# Minibinder mutations against a MerR family regulator

The target is a MerR family transcriptional regulator from Actinomycetota.

Target sequence: MQKKQEAVYIISVAAELAGVHPQTLRIYERKGLIEPFRTPGGTRRYSDEDLARLGLIQELTSAGVNLEGVRRILQLQNENDRLRTQVERLRRLLGEAEARYAGSPPAATPMGRQGTRNLPDILRDLSL

Starting binder sequence: FIEKALRKFERILREALRLRRELKRKRRAGAPDREIYRTLMAFLRTQDRADPANEEWTAVFKAA

The two are predicted to dock like this:
């Protein structure tokens, strides 16, 4: 379920779909804007996610953003995506904990906030 | 236009990252559950503002 299995496009195809010369993709990789998968033989393969990133790079450069600005936007996008993944998992786990105790009479629930006796465990499981 | 929105987004994201660090610190230090919960709620509220689907950020994160 890794990038390897989703990375299907060779550089010539990825370049054509992105509307750029293949050498442009090599420049983007060298500058850290994309990170294609490398087969054991060293061949670059691009995923659909890489193509979406290439599309964003092209849109930003067309709007006058230099490559350093593009790098910053991509970095912020990546950091935000990691946080959103953690938040979605956290909200799911908190909702499950709350549902587990929603049918209990309030007097039967141990004193603590509803779900709070599971809070340290939930945070630990998310590496928080 | 993009630069202004990007700076605002960066500030919000950095605040969310700071709150996440604070949450980890309080949990590891054994802070009271109420204090941990308050920091958690602040973190969640801040992260909700950083949703790329928010039209405020569309110019920065438009999908291609």
């Amino acid at each position: 379920m890794q990038k390897k299995q989703e990375a299907v496009y060779i550089i010539s195809v990825a370049a054509e779909l992105a509307g750029v010369h293949p050498q442009t993709l090599r420049i983007y990789e060298r500058k850290g804007l994309i990170e294609p998968f490398r087969t054991p033989g060293g061949t670059r393969r691009y995923s659909d996610e890489d193509l979406a990133r290439l599309g964003l790079i092209q849109e930003l450069t067309s709007a006058g953003v230099n490559l350093e600005g593009v790098r910053r936007i991509l970095q912020l996008q990546n950091e935000n995506d990691r946080l959103r993944t953690q938040v979605e998992r956290l909200r799911r786990l908190l909702g499950e904990a709350e549902a587990r105790y929603a049918g209990s009479p309030p007097a039967a629930t141990p004193m603590g906030r509803q779900g709070t006796r599971n809070l340290p465990d939930i945070l630990r499981d998310l590496s928080l | 236009f993009i630069e202004k929105a990007l700076r605002k987004f960066e500030r919000i994201l950095r605040e969310a990252l700071r709150l996440r660090r604070e949450l980890k610190r309080k949990r590891r230090a054994g802070a009271p559950d109420r204090e941990i919960y308050r920091t958690l709620m602040a973190f969640l509220r801040t992260q909700d503002r950083a949703d790329p689907a928010n039209e405020e950020w569309t110019a920065v994160f438009k999908a291609a």

All structures and outcomes here are computed predictions, untested by experiment.

## Phenylalanine 9 to arginine

Binder Phe9 rests against target Leu76 and Asn80. Is mutating it to arginine likely to harm binding?

Prediction: Yes, likely harmful, so the parent sequence (the best design so far) stays. The mutant has no reliable bound arrangement. A charged group probably suits the surface around target Leu76 less well than a nonpolar ring.

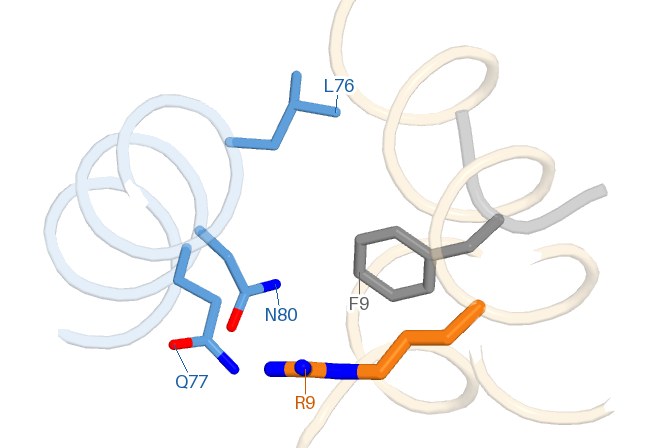
Phenylalanine 9 to arginine, with the old side chain gray, the new one orange, and target Leu76, Gln77 and Asn80 blue. These views use one predicted model apiece and draw its polar contacts as dashes; a bond that most other predictions lack is treated as absent in the text.

## Arginine 27 to lysine

Binder Arg27 touches target Leu123 and Leu128, hydrogen bonding to the latter's backbone. How would lysine affect complex formation?

Prediction: Complex formation is predicted to be favoured, and Lys27 enters the parent sequence. It retains only the packing against Leu128. Binder Asp33 gains target Leu119 and Pro120, while binder Leu23 shifts from target Leu123 to Leu128, which binder Arg20 and Lys24 release. The benefit may come from this repacking.

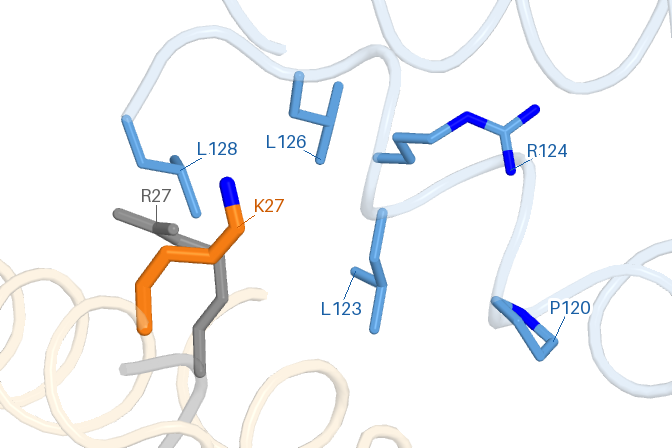
Arginine 27 to lysine, with target Leu123, Leu126 and Leu128.

## Aspartate 33 to lysine, leucine 40 to valine

Binder Asp33 lies against target Leu119, Pro120 and Leu123; binder Leu40 grazes target Leu90 and Leu126. Should this pair go into affinity maturation?

Prediction: No; it seems to undermine binding severely, and the parent sequence stays. The mutant cannot be placed with confidence. Charge reversal or valine's poorer fit in a helix could be responsible.

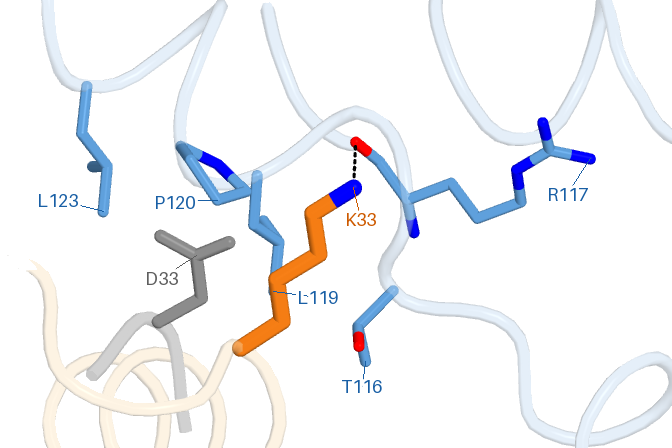
Aspartate 33 to lysine, with target Arg117, Leu119, Pro120 and Leu123.

## Isoleucine 36 to leucine, phenylalanine 61 to tryptophan

On the binder's second helix, Ile36 meets target Leu123 and Phe61 meets target Gln77. Do these mutations tighten or loosen the modelled complex?

Prediction: They loosen it and are dropped. The new contacts are uncertain. Both mutations preserve hydrophobic character, which suggests that shape or size matters at one position or both.

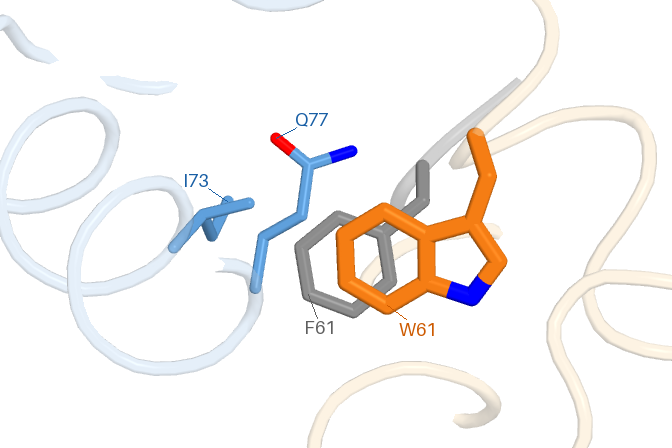
Phenylalanine 61 to tryptophan, with target Ile73 and Gln77.

## Lysine 62 to aspartate, alanine 64 to methionine

Lys62 and Ala64, at the binder's C-terminal end, make no consistent target contact. What verdict would you give this pair?

Prediction: Very unfavourable; computed binding falls sharply, and neither is kept. No dependable structure emerges to explain why. Aspartate might weaken the end of the helix or repel target Glu59, but methionine's part cannot be separated.

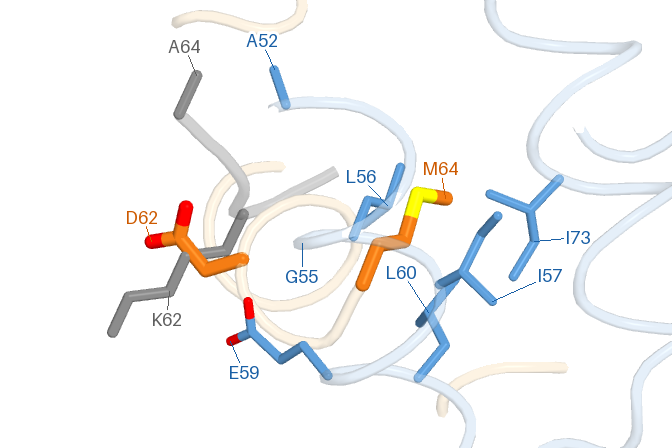
Lysine 62 to aspartate and alanine 64 to methionine, overlaid on the parent's pose, with target Leu56, Glu59 and Leu60.

## Leucine 13 to arginine, leucine 44 to tryptophan

Binder Leu13 nestles among target Leu76, Glu79, Asn80 and Leu83; binder Leu44 contacts target Val87 and Arg91. Is this pair likely to harm binding?

Prediction: Yes, likely very harmful, so the parent sequence stands. The mutant's placement is unresolved. Burying a charge between leucines could be costly, as could accommodating the bulky tryptophan.

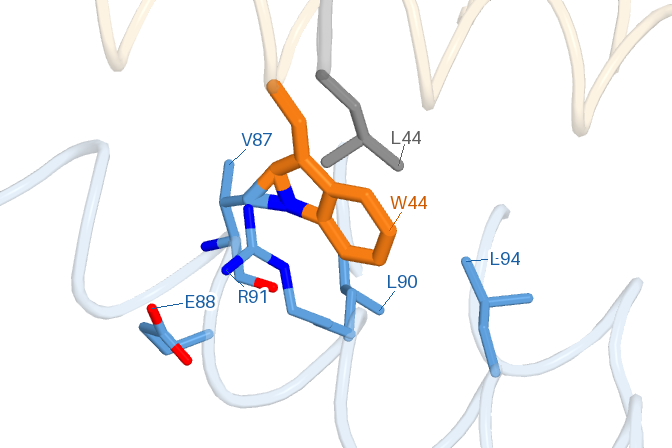
Leucine 44 to tryptophan, with target Val87, Leu90 and Arg91.

## Methionine 41 to proline, valine 60 to glutamine

Binder Met41 brushes target Leu94, and binder Val60 lightly touches target Leu56, Leu60 and Ile73. What do you predict these mutations do to complex formation?

Prediction: It is strongly disfavoured in the model, with no convincing bound structure, and both are discarded. Proline lacks a backbone amide hydrogen and may disrupt the binder's second helix; glutamine may be too polar for its surroundings.

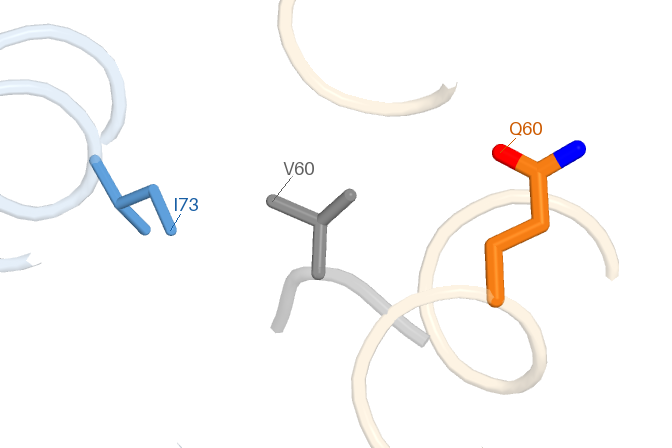
Valine 60 to glutamine, overlaid on the parent's pose, with target Ile73.

## Phenylalanine 9 to isoleucine, aspartate 33 to histidine

Binder Phe9 covers target Leu76 and Asn80, while binder Asp33 adjoins target Leu119, Pro120 and Leu123. Should these mutations go into affinity maturation?

Prediction: No; they seem to undermine binding and are left out. The mutant's contacts cannot be trusted. Isoleucine may not replace the ring's flat surface, or histidine may fit poorly in aspartate's place.

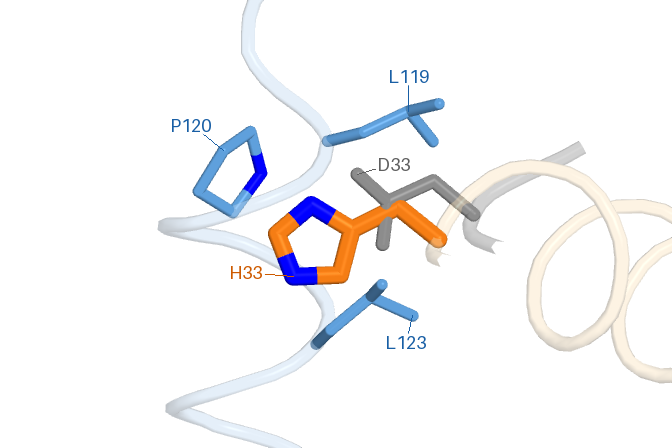
Aspartate 33 to histidine, with target Leu119, Pro120 and Leu123.

## Glutamine 47 to histidine

Binder Gln47 hydrogen bonds to target Asn80, lies against target Leu83, Arg84 and Val87, and shares a backbone hydrogen bond with that arginine. Does histidine tighten or loosen the modelled complex?

Prediction: It loosens the complex, so glutamine stays. No clear binding geometry remains. A rigid ring probably cannot reproduce the reach and hydrogen bonding of glutamine's flexible side chain.

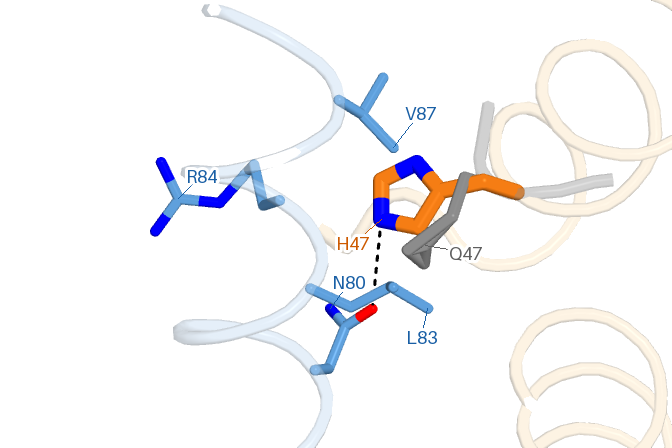
Glutamine 47 to histidine, with target Asn80, Leu83, Arg84 and Val87.

## Arginine 20 to glutamate

Arg20, on the binder's first helix, leans on target Leu83 and hydrogen bonds to target Gln86. What verdict would you give glutamate here?

Prediction: Favourable; computed binding goes up, and Glu20 joins the parent sequence. It trades those contacts for a salt bridge with target Arg82, and binder Leu40 gains target Leu94. The charge pairing apparently outweighs having binder Lys24 now near the similarly positive Arg82.

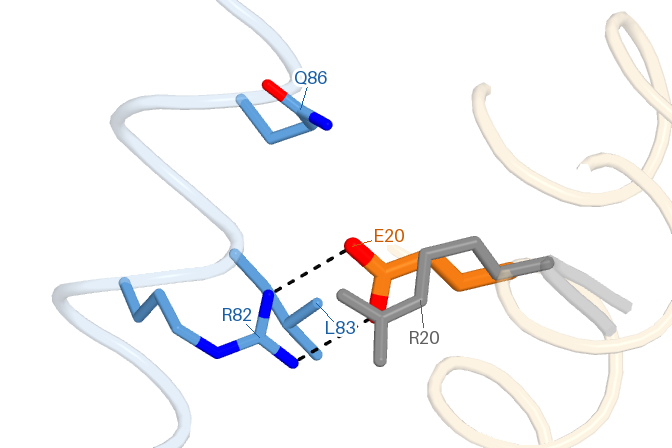
Arginine 20 to glutamate, with target Arg82, Leu83 and Gln86.

## Isoleucine 2 to tyrosine, lysine 62 to arginine

Binder Ile2 sits against target Val65, while binder Lys62 has no regular partner. Is this pair likely to harm binding?

Prediction: No, likely neutral, and the parent sequence is unchanged. Tyr2 meets target Leu60 instead, and Arg62 only skims target Glu59. Exchanging one hydrophobic contact for another plausibly gains little.

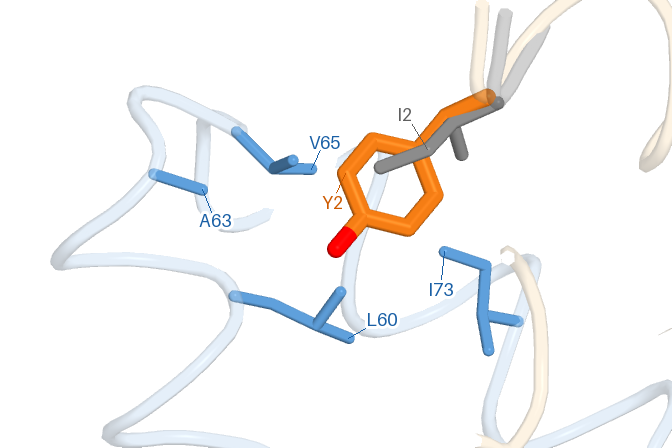
Isoleucine 2 to tyrosine, with target Leu60, Ala63, Val65 and Ile73.

## Phenylalanine 1 to glycine, lysine 27 to arginine

Binder Phe1 makes no lasting target contact. Binder Lys27 now hydrogen bonds to the backbone of target Leu126 and touches target Leu128. How would this pair affect complex formation?

Prediction: Complex formation is predicted to be favoured, and both are carried forward. Gly1 stays unengaged, and Arg27 contacts only Leu128. Elsewhere, binder Asp51 and Asn54 gain hydrogen bonds to target Asn80 and Gln77 respectively, and binder Trp57 meets target Ile73. Binder Gln47 and Ala50 lose backbone hydrogen bonds, and binder Leu40 leaves target Leu94.

Since lysine alone beats arginine earlier, the gain may reflect glycine or the changed background. The local contacts do not explain it.

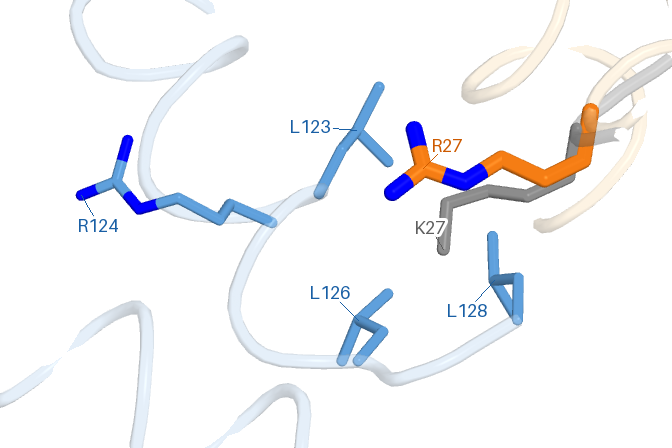
Lysine 27 to arginine, with target Leu123, Leu126 and Leu128.

## Methionine 41 to arginine, leucine 44 to phenylalanine

Binder Met41 just reaches target Leu94; binder Leu44 rests on target Val87 and Arg91. Should this pair go into affinity maturation?

Prediction: Optional; modelled binding seems unaffected, and the parent sequence stays. Arg41 finds no steady partner, while Phe44 adds target Leu90. Binder Arg27 gains a hydrogen bond to target Leu123's backbone, and binder Gln47 touches target Arg84. More contacts apparently need not mean a better fit.

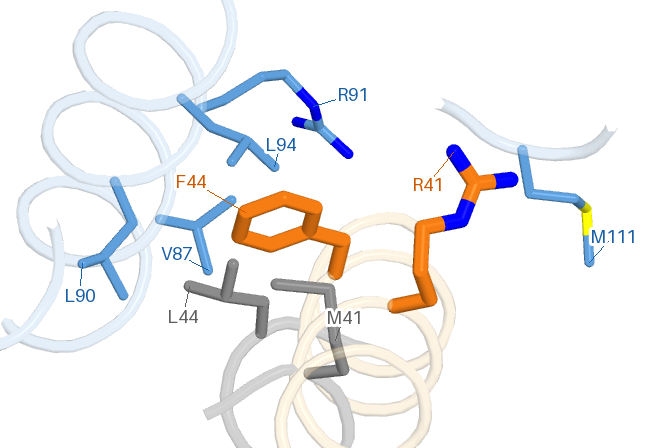
Methionine 41 to arginine and leucine 44 to phenylalanine, with target Val87, Leu90, Arg91 and Leu94.

## Isoleucine 2 to tyrosine, lysine 62 to arginine, alongside Gly1 and Arg27

In the current parent sequence, Ile2 has no stable target contact and Lys62 grazes target Glu59. Does this pair now tighten or loosen the modelled complex?

Prediction: It tightens the complex, and both are kept. Tyr2 brushes target Val65, while Arg62 forms a salt bridge with Glu59. That bridge, absent when the same pair is neutral, may explain the gain, although neither mutation is tested alone.

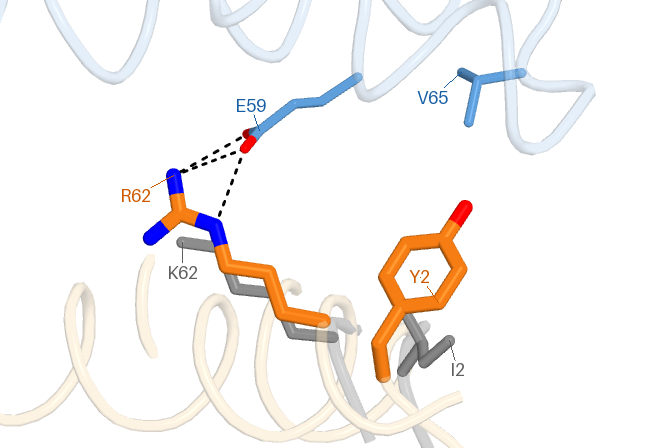
Isoleucine 2 to tyrosine and lysine 62 to arginine, with target Glu59 and Val65.

## Glutamate 20 to arginine, leucine 44 to phenylalanine

Binder Glu20 pairs with target Arg82, and binder Leu44 contacts target Val87 and Arg91. What verdict would you give this mutant?

Prediction: Unfavourable; computed binding goes down, and the parent sequence stands. Arg20 returns to target Leu83 and Gln86, and Phe44 adds target Leu90. Binder Tyr2 and Leu6 gain packing, but binder Asp51, Asn54 and Trp57 lose their links to target Asn80, Gln77 and Ile73. The lost salt bridge is the likelier cause, since glutamate alone beats arginine and Phe44 also appears in a neutral mutant.

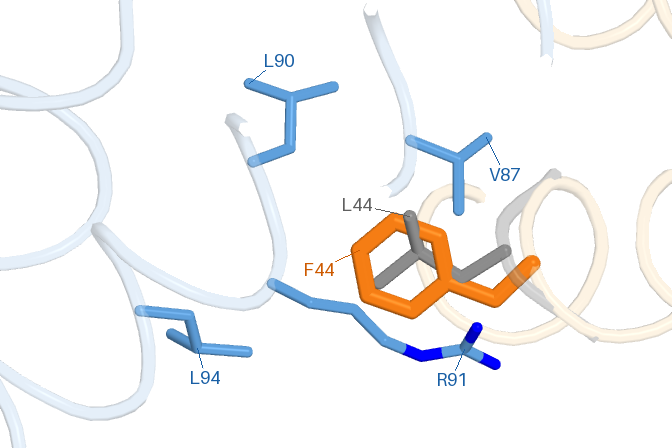
Leucine 44 to phenylalanine, with target Val87, Leu90 and Arg91.

## Tyrosine 2 to isoleucine, phenylalanine 9 to alanine

Binder Tyr2 skims target Val65, and binder Phe9 spans target Leu76 and Asn80. Is this pair likely to harm binding?

Prediction: Yes, likely harmful, and neither is kept. Ile2 has no consistent partner, and Ala9 reaches only Leu76. Binder Leu13, Gln47 and Asp51 also lose Asn80. New contacts from binder Glu3 and Glu10 to target Arg72, and from Leu13 to target Glu79, apparently cannot compensate. Phe9's ring may support the network around Asn80.

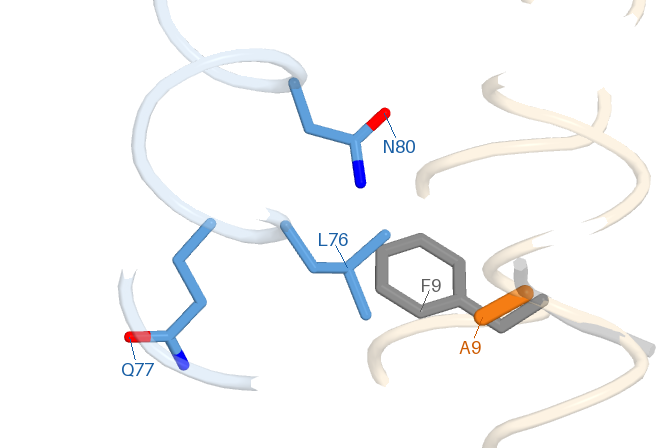
Phenylalanine 9 to alanine, with target Leu76, Gln77 and Asn80.

## What this target wants from a binder

The best design overall: GYEKALRKFERILREALRLERELKRKRRAGAPDREIYRTLMAFLRTQDRADPANEEWTAVFRAA

It differs from the start at Gly1, Tyr2, Glu20 and Arg62, and is predicted to bind far better, with a confidently modelled interface.

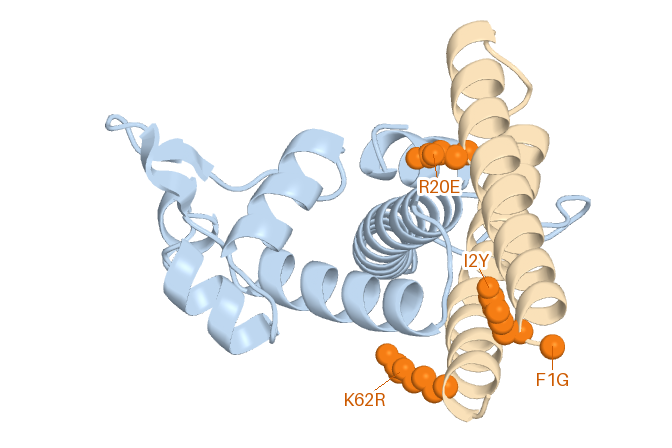
The final complex, with the target pale blue, the binder pale orange, and side chains that differ from the start as orange spheres.

The predictions favour a hydrophobic face, with binder Leu6, Phe9, Leu13, Leu17, Phe43, Leu44 and Trp57 following the target helix from Ile73 to Arg91. Within it, binder Gln47 and Asp51 supply polar partners for target Asn80. Binder Leu23, Arg27, Asp33, Ile36 and Tyr37 cover the target's leucine-rich stretch from Leu119 to Leu128.

They also favour complementary charges: binder Glu20, Asp48 and Asp51 face target Arg82, Arg91 and Arg84, and binder Arg62 faces target Glu59. The choices at binder positions 2, 27 and 62 appear to depend on the surrounding sequence.

The predictions argue against arginine at binder positions 9 and 20 and histidine at 47. Less certainly, because these mutations come in pairs, they discourage shrinking Phe9, replacing Asp33, and introducing arginine at 13, proline at 41, tryptophan at 44 or 61, glutamine at 60 or aspartate at 62.